Researcher: The target is peptide-methionine (S)-S-oxide reductase from Bacillales: MDTVTFGMGCFWGPESRFGYHPGVIRTRVGYAGGKEGQPTSKNTLDYTEALHIQYDSNLLSLDQILTQFFEQHNTTRAPRSIKYRSVLFYQSEEQKEKMLQKVEHIKQFHGRCYTSVEPLDAFYQAEIRHQKYYLQRWKPVYETWQQLEGKEYLVDSTLAARLNGISKDCGSLQELMLEFSDSGYHTLWSVIEEVLKETKNPAREACDKVCKSK

The starting design is a 70-residue minibinder: MTPLELMQELLRGFDPNVPNAYEQLKAKVEAFMAEYGAQMTEEERLDVEDAYRDYVHTDVDRDWYSPRWQ

Predicted structure:
Amino acid sequence: MDTVTFGMGCFWGPESRFGYHPGVIRTRVGYAGGKEGQPTSKNTLDYTEALHIQYDSNLLSLDQILTQFFEQHNTTRAPRSIKYRSVLFYQSEEQKEKMLQKVEHIKQFHGRCYTSVEPLDAFYQAEIRHQKYYLQRWKPVYETWQQLEGKEYLVDSTLAARLNGISKDCGSLQELMLEFSDSGYHTLWSVIEEVLKETKNPAREACDKVCKSK
Amino acid sequence: MTPLELMQELLRGFDPNVPNAYEQLKAKVEAFMAEYGAQMTEEERLDVEDAYRDYVHTDVDRDWYSPRWQ
């Protein structure tokens, strides 16, 4: 069981996009990379919005995570702020070496890379309203999930991480149903199927097209 | 209309293809906050700010300010 922490802009999107990945155990969003005080949502100080992932290294490798990191945001453009910069936080020399190798490959292929590679010092977990942000806005599904697992598990729930991804059209409901093939979730699957049938999700179209067109 | 609904209408009507779209949108949002800010509860203000942030940073396929989905 391993952990990795990184920033790639606003942390809402990355939590959903990584949270549906098989092998991710839990996600949480927060603030890292600063030097002073304790950051909050109202004043992030010199901190960067970051995603913290706990994952099963038998199912998901650091290389796969880093590949997705670089595929899912533009690292060749200078950041607009320290709050939303591109950064990889290492917790070991092995992580540092792999991260630096990926940065070097981007520089060789694209000519530049603005991603920083830094040691992880403190990670300040963000306020609960930021955790699984899109799931919380997906009210019929969020309320059903709460009844099944309890809202106190929002940060720690693997299923919540997956549902946060599905809410933004990241992932497959069919694969999720196979992963969680417990009869206790039947009501949840029915609610999700009904909500997806009734909506043409603009975010779903944007998600499918972000890397290819438009 | 709620403050959130008013912000959503502002974002929906905004043309992202105008010159300096990021700065133009920022100016419109600042004007919105100046006009409605004293009337909003803390929760309403957070909802409004979240809608703007989500538009700019996570759901917008724009070369000038958003990461791509993949």
């Amino acid at each position: 069981m391993d952990t990795v922490t990184f920033g790639m802009g606003c942390f809402w999107g990355p939590e959903s996009r990584f949270g549906y990945h098989p092998g991710v155990i839990r996600t949480r969003v927060g603030y890292a990379g600063g030097k002073e005080g304790q950051p909050t949502s109202k004043n992030t100080l010199d901190y960067t919005e970051a995603l913290h992932i706990q994952y099963d290294s038998n199912l998901l490798s650091l290389d796969q995570i880093l590949t997705q990191f670089f595929e899912q945001h533009n690292t060749t453009r200078a950041p607009r702020s320290i709050k939303y910069r591109s950064v990889l936080f290492y917790q070991s020399e092995e992580q540092k070496e792999k991260m630096l190798q990926k940065v070097e490959h981007i520089k060789q292929f694209h000519g530049r890379c603005y991603t920083s590679v830094e040691p992880l010092d403190a990670f300040y977990q963000a306020e609960i309203r930021h955790q699984k942000y899109y799931l919380q806005r997906w009210k019929p599904v969020y309320e059903t999930w709460q009844q099944l697992e309890g809202k106190e598990y929002l940060v720690d729930s693997t299923l919540a991480a997956r549902l946060n991804g599905i809410s933004k059209d990241c992932g497959s409901l069919q694969e999720l149903m196979l992963e969680f093939s417990d009869s206790g979730y039947h009501t949840l699957w029915s609610v999700i199927e009904e909500v997806l049938k009734e909506t043409k999700n603009p975010a779903r179209e944007a998600c499918d097209k972000v890397c290819k067109s438009k | 209309m709620t403050p959130l609904e008013l912000m959503q209408e502002l974002l929906r009507g905004f043309d992202p293809n105008v010159p300096n779209a990021y700065e133009q949108l920022k100016a419109k949002v600042e004007a919105f906050m100046a006009e409605y800010g004293a009337q909003m509860t803390e929760e309403e203000r957070l909802d409004v700010e979240d809608a703007y942030r989500d538009y700019v940073h996570t759901d917008v396929d724009r070369d000038w300010y958003s990461p791509r989905w993949q």

How does it sit?

Modeller: All structures and binding effects here are computed rather than measured. The binder docks mainly through helix 3. Its D50, R53 and D54 surround target W12, while its H57 and T58 lie against target C10. Salt bridges join binder D50 to target R129 and R137, binder R53 to target E49, and binder E42 to target K42. From helix 2, binder Y22 rests on target R80.

Researcher: Is the R53P/H57R/W69Y mutant a gain or a loss for binding?

Modeller: A large predicted loss. Binder R53 had paired with target E49, and binder H57 had touched target C10 and Y84; the binder's loop residue W69 had no steady partner. The mutant has no reliable placement. Proline may disrupt helix 3, though its effect isn't isolated. The starting design remains our template, the best so far.

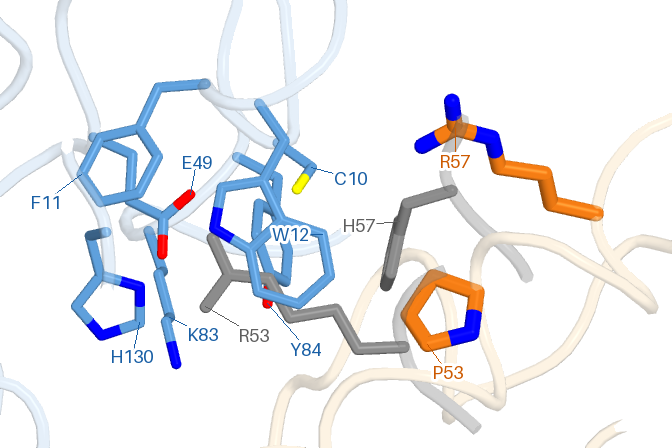
R53P and H57R near target C10, W12, E49 and Y84, with old side chains gray, new ones orange and target residues blue. Throughout, dashed lines are the polar contacts of just the one model drawn; the text counts only contacts that most of the models share.

Researcher: How would you describe the impact of E35K/L46Q?

Modeller: Positive, the predictions suggest. In helix 3, binder L46 only grazed target R129, whereas Q46 packs against it in a shifted pose. A polar amide plausibly suits that charged neighbour better. Binder position 35, in helix 2, has no steady contact either way, but neither mutation is tested alone. Both enter the template.

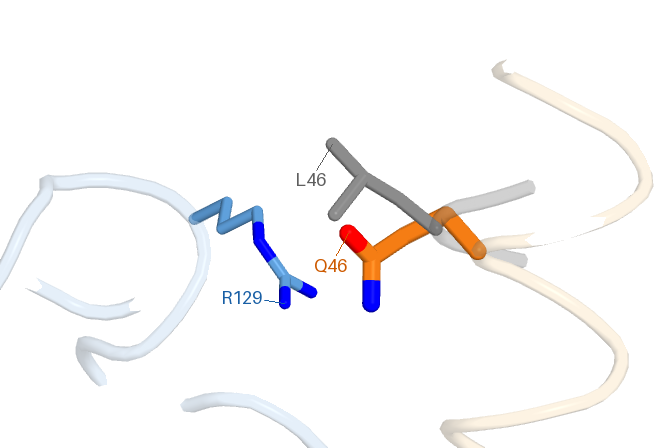
L46Q beside target R129.

Researcher: Is D54G/V60L a stronger binder?

Modeller: No, it is predicted to be weaker. Binder D54 packed against target W12 and Y134 and hydrogen-bonded to the latter; glycine merely brushes target C10 and W12, and may loosen the helix. Binder L60 also loses valine's contact with target R17. We keep the template.

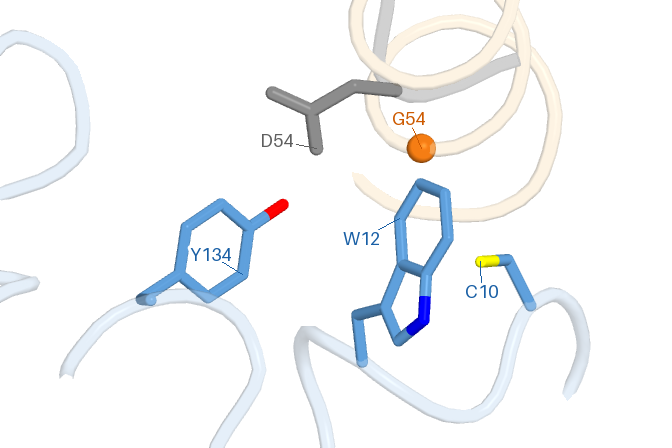
D54G with target C10, W12 and Y134.

Researcher: Compared with the template, does E42S/D54V improve binding?

Modeller: No, predicted binding declines, and the binder sits differently. Its S42 cannot keep the salt bridge to target K42. Binder V54 still meets target W12 but loses the hydrogen bond to target Y134, suggesting that hydrophobic contact doesn't replace these polar links.

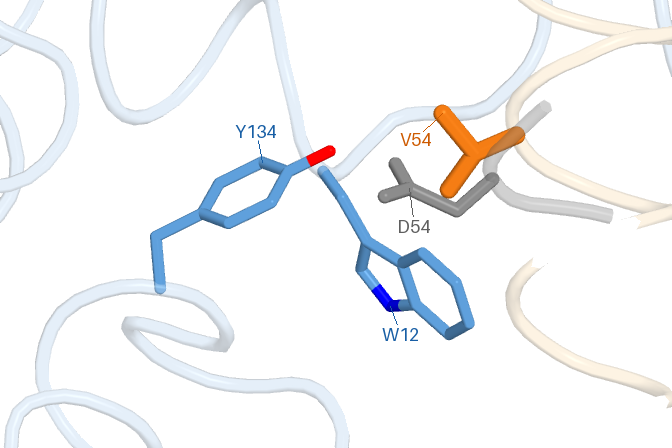
D54V with target W12 and Y134.

Researcher: Y22D/D50V: keep or toss?

Modeller: Toss; modelled binding worsens sharply, with no dependable pose. Binder Y22 had rested on target R80, and binder D50 had bridged to target R129 and R137 and hydrogen-bonded to target Y133. Valine offers neither charge nor a hydrogen-bonding side chain, a likely cost, although Y22D may contribute.

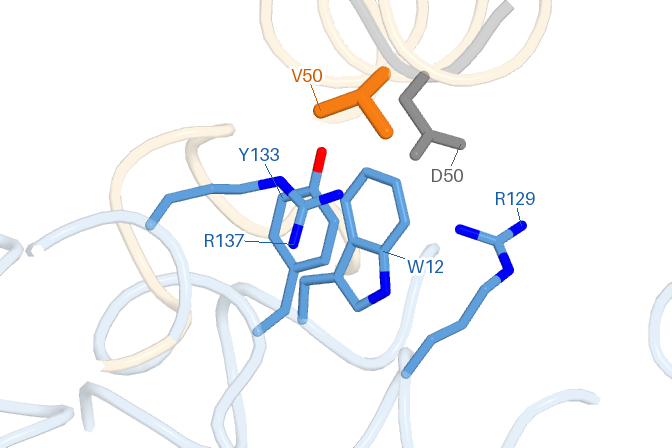
D50V laid onto the earlier design's pose, with target W12, R129, Y133 and R137.

Researcher: Is R53E/D54E/S66N a gain or a loss, in your view?

Modeller: A heavy computed loss, leaving the docking uncertain. Reversing binder R53's charge could repel target E49, and lengthening binder D54 could misalign its hydrogen bond to target Y134. The binder's loop residue S66 had only skimmed target R77.

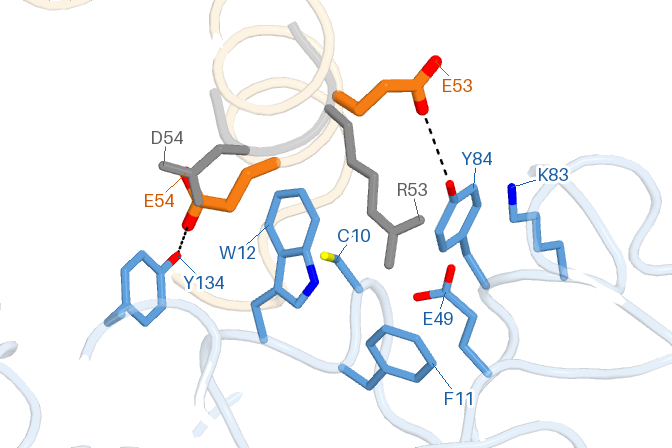
R53E and D54E near target W12, E49, K83 and Y134.

Researcher: What impact does P67I/Q70D have on binding?

Modeller: Negligible, by prediction. Both lie in the binder's terminal loop. Position 67 has no steady contact in template or mutant, and D70 only just reaches target R77. The pose shifts, but the template stays.

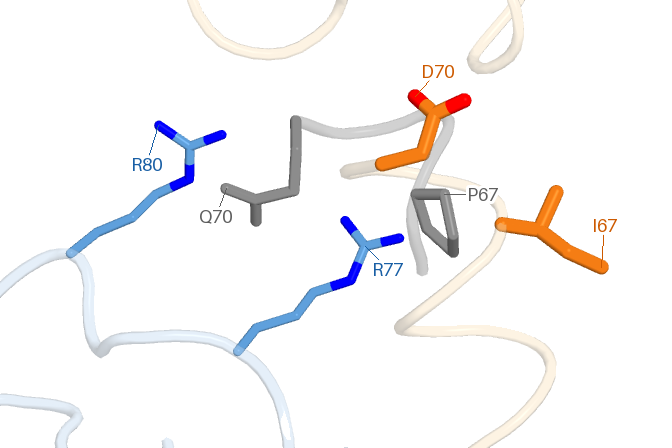
Q70D and P67I with target R77 and R80.

Researcher: Does D50W/S66D bind more strongly?

Modeller: No, it is expected to be far weaker, and no convincing pose emerges. Tryptophan puts a bulky neutral ring where binder D50 paired with target R129 and R137. That seems likelier to matter than changing the binder's peripheral S66, but the effects aren't separated.

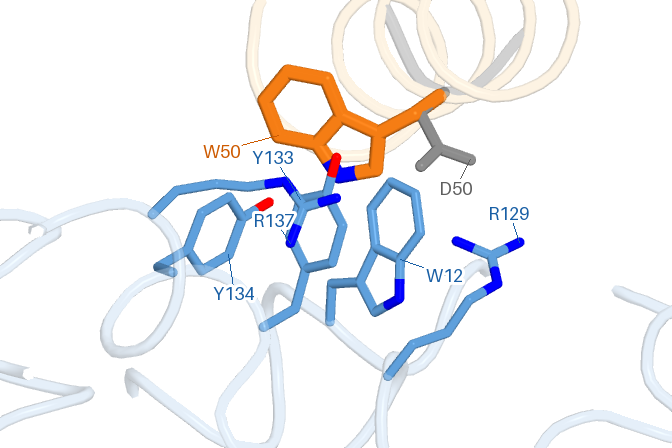
D50W laid onto the earlier design's pose, among target W12, R129, Y133, Y134 and R137.

Researcher: Does A38S/R53E improve on the template?

Modeller: No, computed binding falls steeply, without a trustworthy placement. Binder A38, in helix 2, had no lasting target contact, so suspicion falls on R53E. It replaces an arginine that lay against target C10 and W12 and complemented the negative charge of target E49.

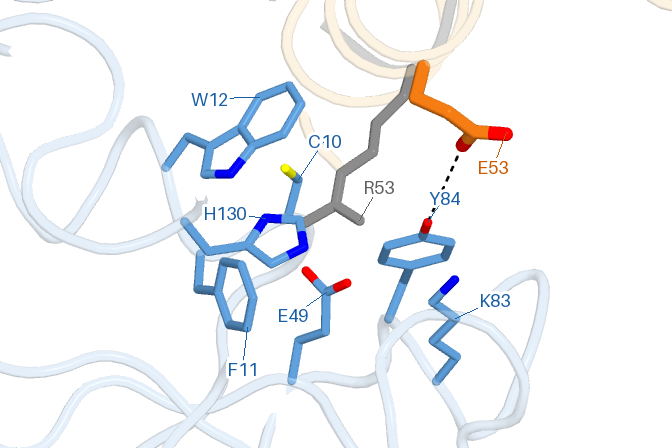
R53E near target C10, W12, E49 and K83.

Researcher: H57K/V60E/Q70W: keep or toss, binding-wise?

Modeller: Toss; predicted binding worsens. Binder K57 still touches target C10 and Y84 but lacks the template's backbone hydrogen bond to C10. Binder E60 trades packing against target R17 for a salt bridge to target R80, and binder W70 reaches target H110. As the pose shifts, however, binder Y22 and E23 lose target R80. The new contacts apparently don't repay those displaced.

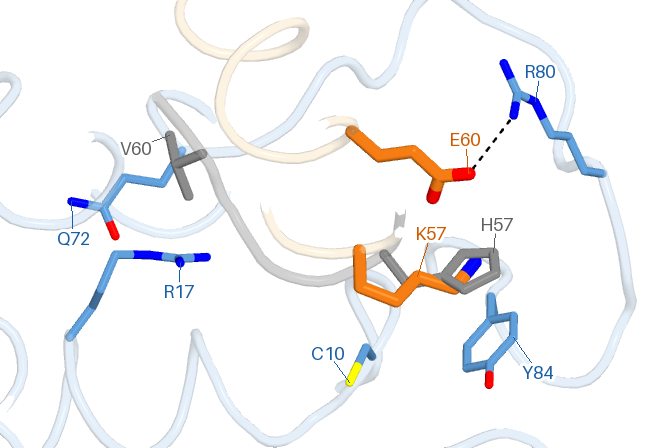
H57K and V60E with target C10, R17, R80 and Y84.

Researcher: Would you call Y22E/Y36H/D59T a gain or a loss?

Modeller: A large predicted gain. In helix 2, binder E22 turns tyrosine's packing against target R80 into a salt bridge. Binder positions 36 and 59 have no steady contacts before or after. The pose shifts, and binder W64 gains hydrogen bonds to the backbone of target M8 and N74, plus packing against target R77. Some contacts go, including binder E23's bridge to target R80 and binder D50's hydrogen bond to target Y133. Charge pairing and the reseated tryptophan may both help, though no single mutation can claim the credit. This becomes the template.

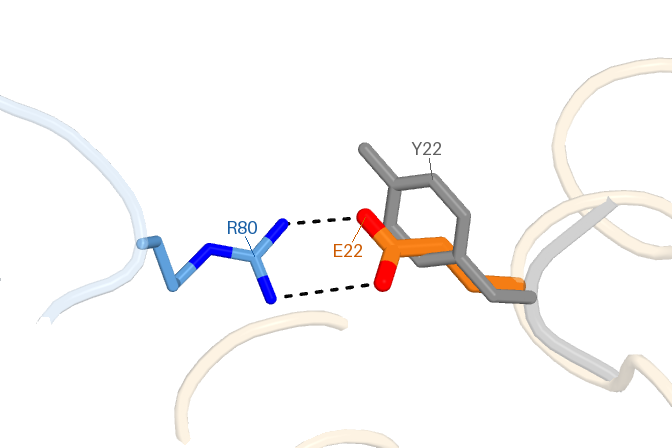
Y22E beside target R80, with the old binder laid onto the new pose.

Researcher: How does V18A/Q46D/R53E affect binding?

Modeller: Negatively, as modelled. Binder D46 forms salt bridges with target K42 and R129, both already contacted by glutamine. Binder E53 stays against target W12 and hydrogen-bonds to target Y84, but gives up the bridge to target E49, which may outweigh the additions. The binder's loop position 18 has no steady partner either way.

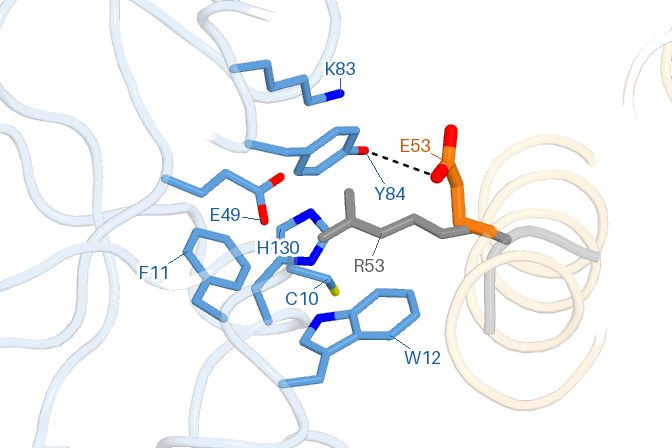
R53E with target W12, E49, K83 and Y84.

Researcher: Is D54N/D61N/R68Y a stronger binder?

Modeller: No, much weaker in the predictions. Binder N54 preserves aspartate's contacts, and loop position 68 remains without a steady partner. Binder N61, however, loses aspartate's salt bridges to target R77 and R80, while binder W64 shifts from target H73 and N74 toward target C10 and G13. Removing charge beside that basic loop is a plausible cause.

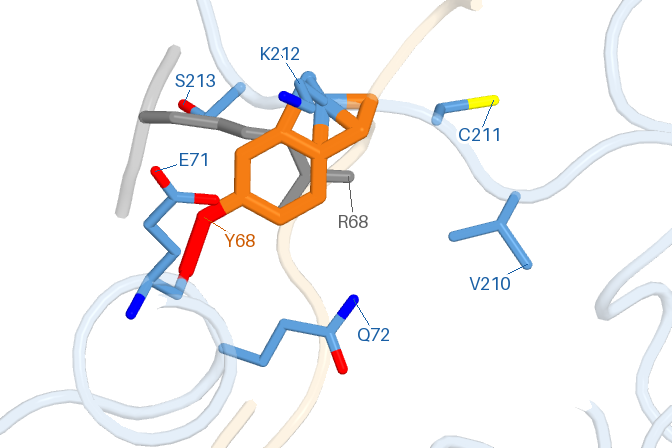
R68Y near target E71, Q72 and V210 to S213, with the old binder laid onto the new pose.

Researcher: Against the template, does Q46E/R53Y show improved binding?

Modeller: No, expected binding drops a long way. Binder E46 gains a salt bridge to target R129 but loses glutamine's hydrogen bond to target K42. Binder Y53 holds neither target W12 nor E49, so an aromatic ring seems a poor substitute for arginine's flexible stem and positive tip.

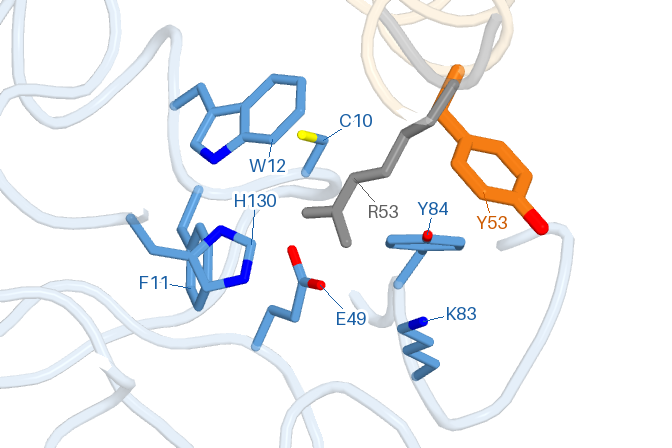
R53Y near target W12, E49 and Y84.

Researcher: Keep or toss D47T/A51R/D63A?

Modeller: Toss; computed binding is far worse. All lie in helix 3. Binder A63 loses aspartate's salt bridge to target R77, while binder positions 47 and 51 lose faint contacts with target R137 and Y133, respectively. The mutations also make the binder less negative, which probably suits this arginine-rich surface poorly.

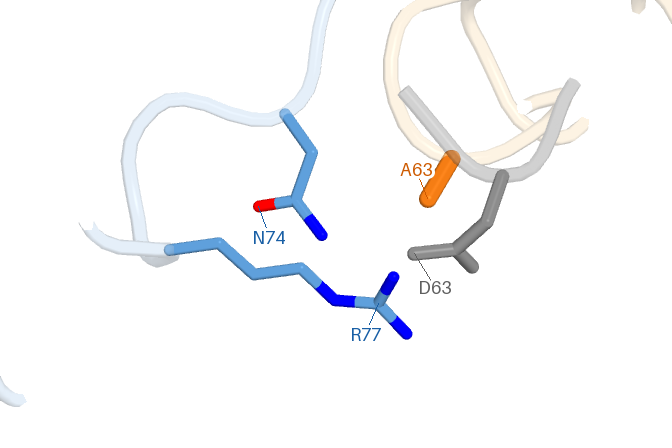
D63A with target N74 and R77.

Researcher: Is L4A/R68D a gain or a loss?

Modeller: A predicted loss. Neither binder position, 4 in helix 1 or 68 in the terminal loop, steadily touches the target before or after. Binder W64 loses its packing against target S86, but the contacts offer no clear explanation.

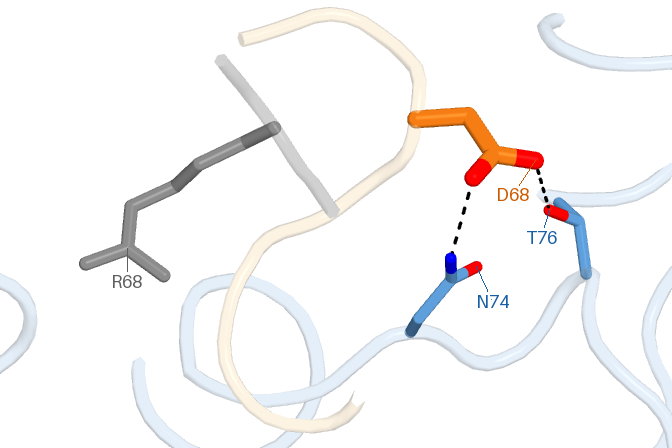
R68D near target N74 and T76, with the old binder laid onto the new pose.

Researcher: How would you describe the impact of D50F/R53V?

Modeller: Strongly negative, by prediction. Binder F50 nestles against target F11, W12, E49 and H130, and binder V53 meets target Y84. Yet the old salt bridges to target R129 and E49 disappear, and in the shifted pose binder E42 loses target K42. Hydrophobic packing apparently doesn't compensate.

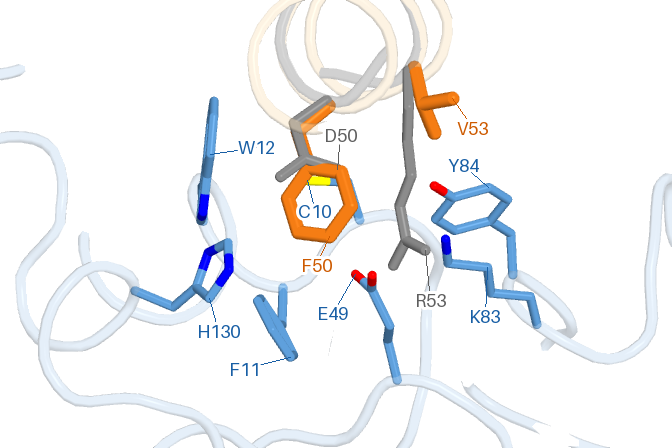
D50F and R53V near target F11, W12, E49, Y84 and H130, with the old binder laid onto the new pose.

Researcher: Which design comes out best overall?

Modeller: The template carrying Y22E/E35K/Y36H/L46Q/D59T. Its interface is confidently modelled, and it is predicted to bind far better than the start: MTPLELMQELLRGFDPNVPNAEEQLKAKVEAFMAKHGAQMTEEERQDVEDAYRDYVHTTVDRDWYSPRWQ

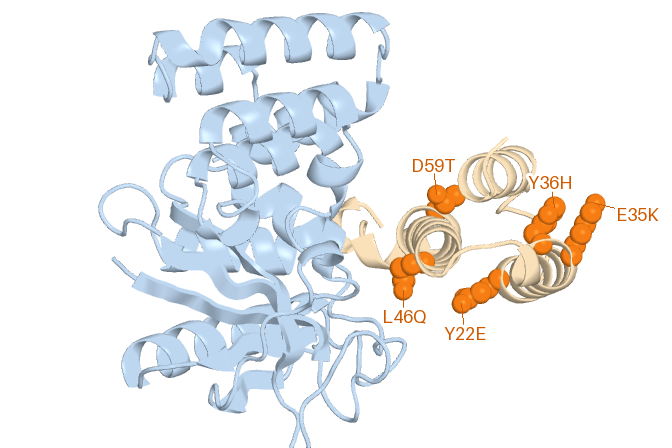
The final complex, with the target pale blue, the binder pale orange and side chains that differ from the start as orange spheres.

Researcher: What does this target want from a binder?

Modeller: The predictions favor a helix with matched polar groups around target W12. On the binder, that means aspartate at 50 for target R129, arginine at 53 for target E49, and aspartate at 54 to hydrogen-bond with target Y134. Alongside, binder E42 and Q46 engage target K42, Q46 also meets target R129, and binder H57 lies against target C10 and Y84.

They also favor acidic side chains at binder 22, 61 and 63, facing target R77 and R80, with binder W64 tucked against target M8 and H73. Because mutations come in groups, these individual preferences are inferences. The modelled results argue against stripping those acids, replacing binder R53, or trading the central salt bridges for hydrophobic bulk, even when new contacts appear.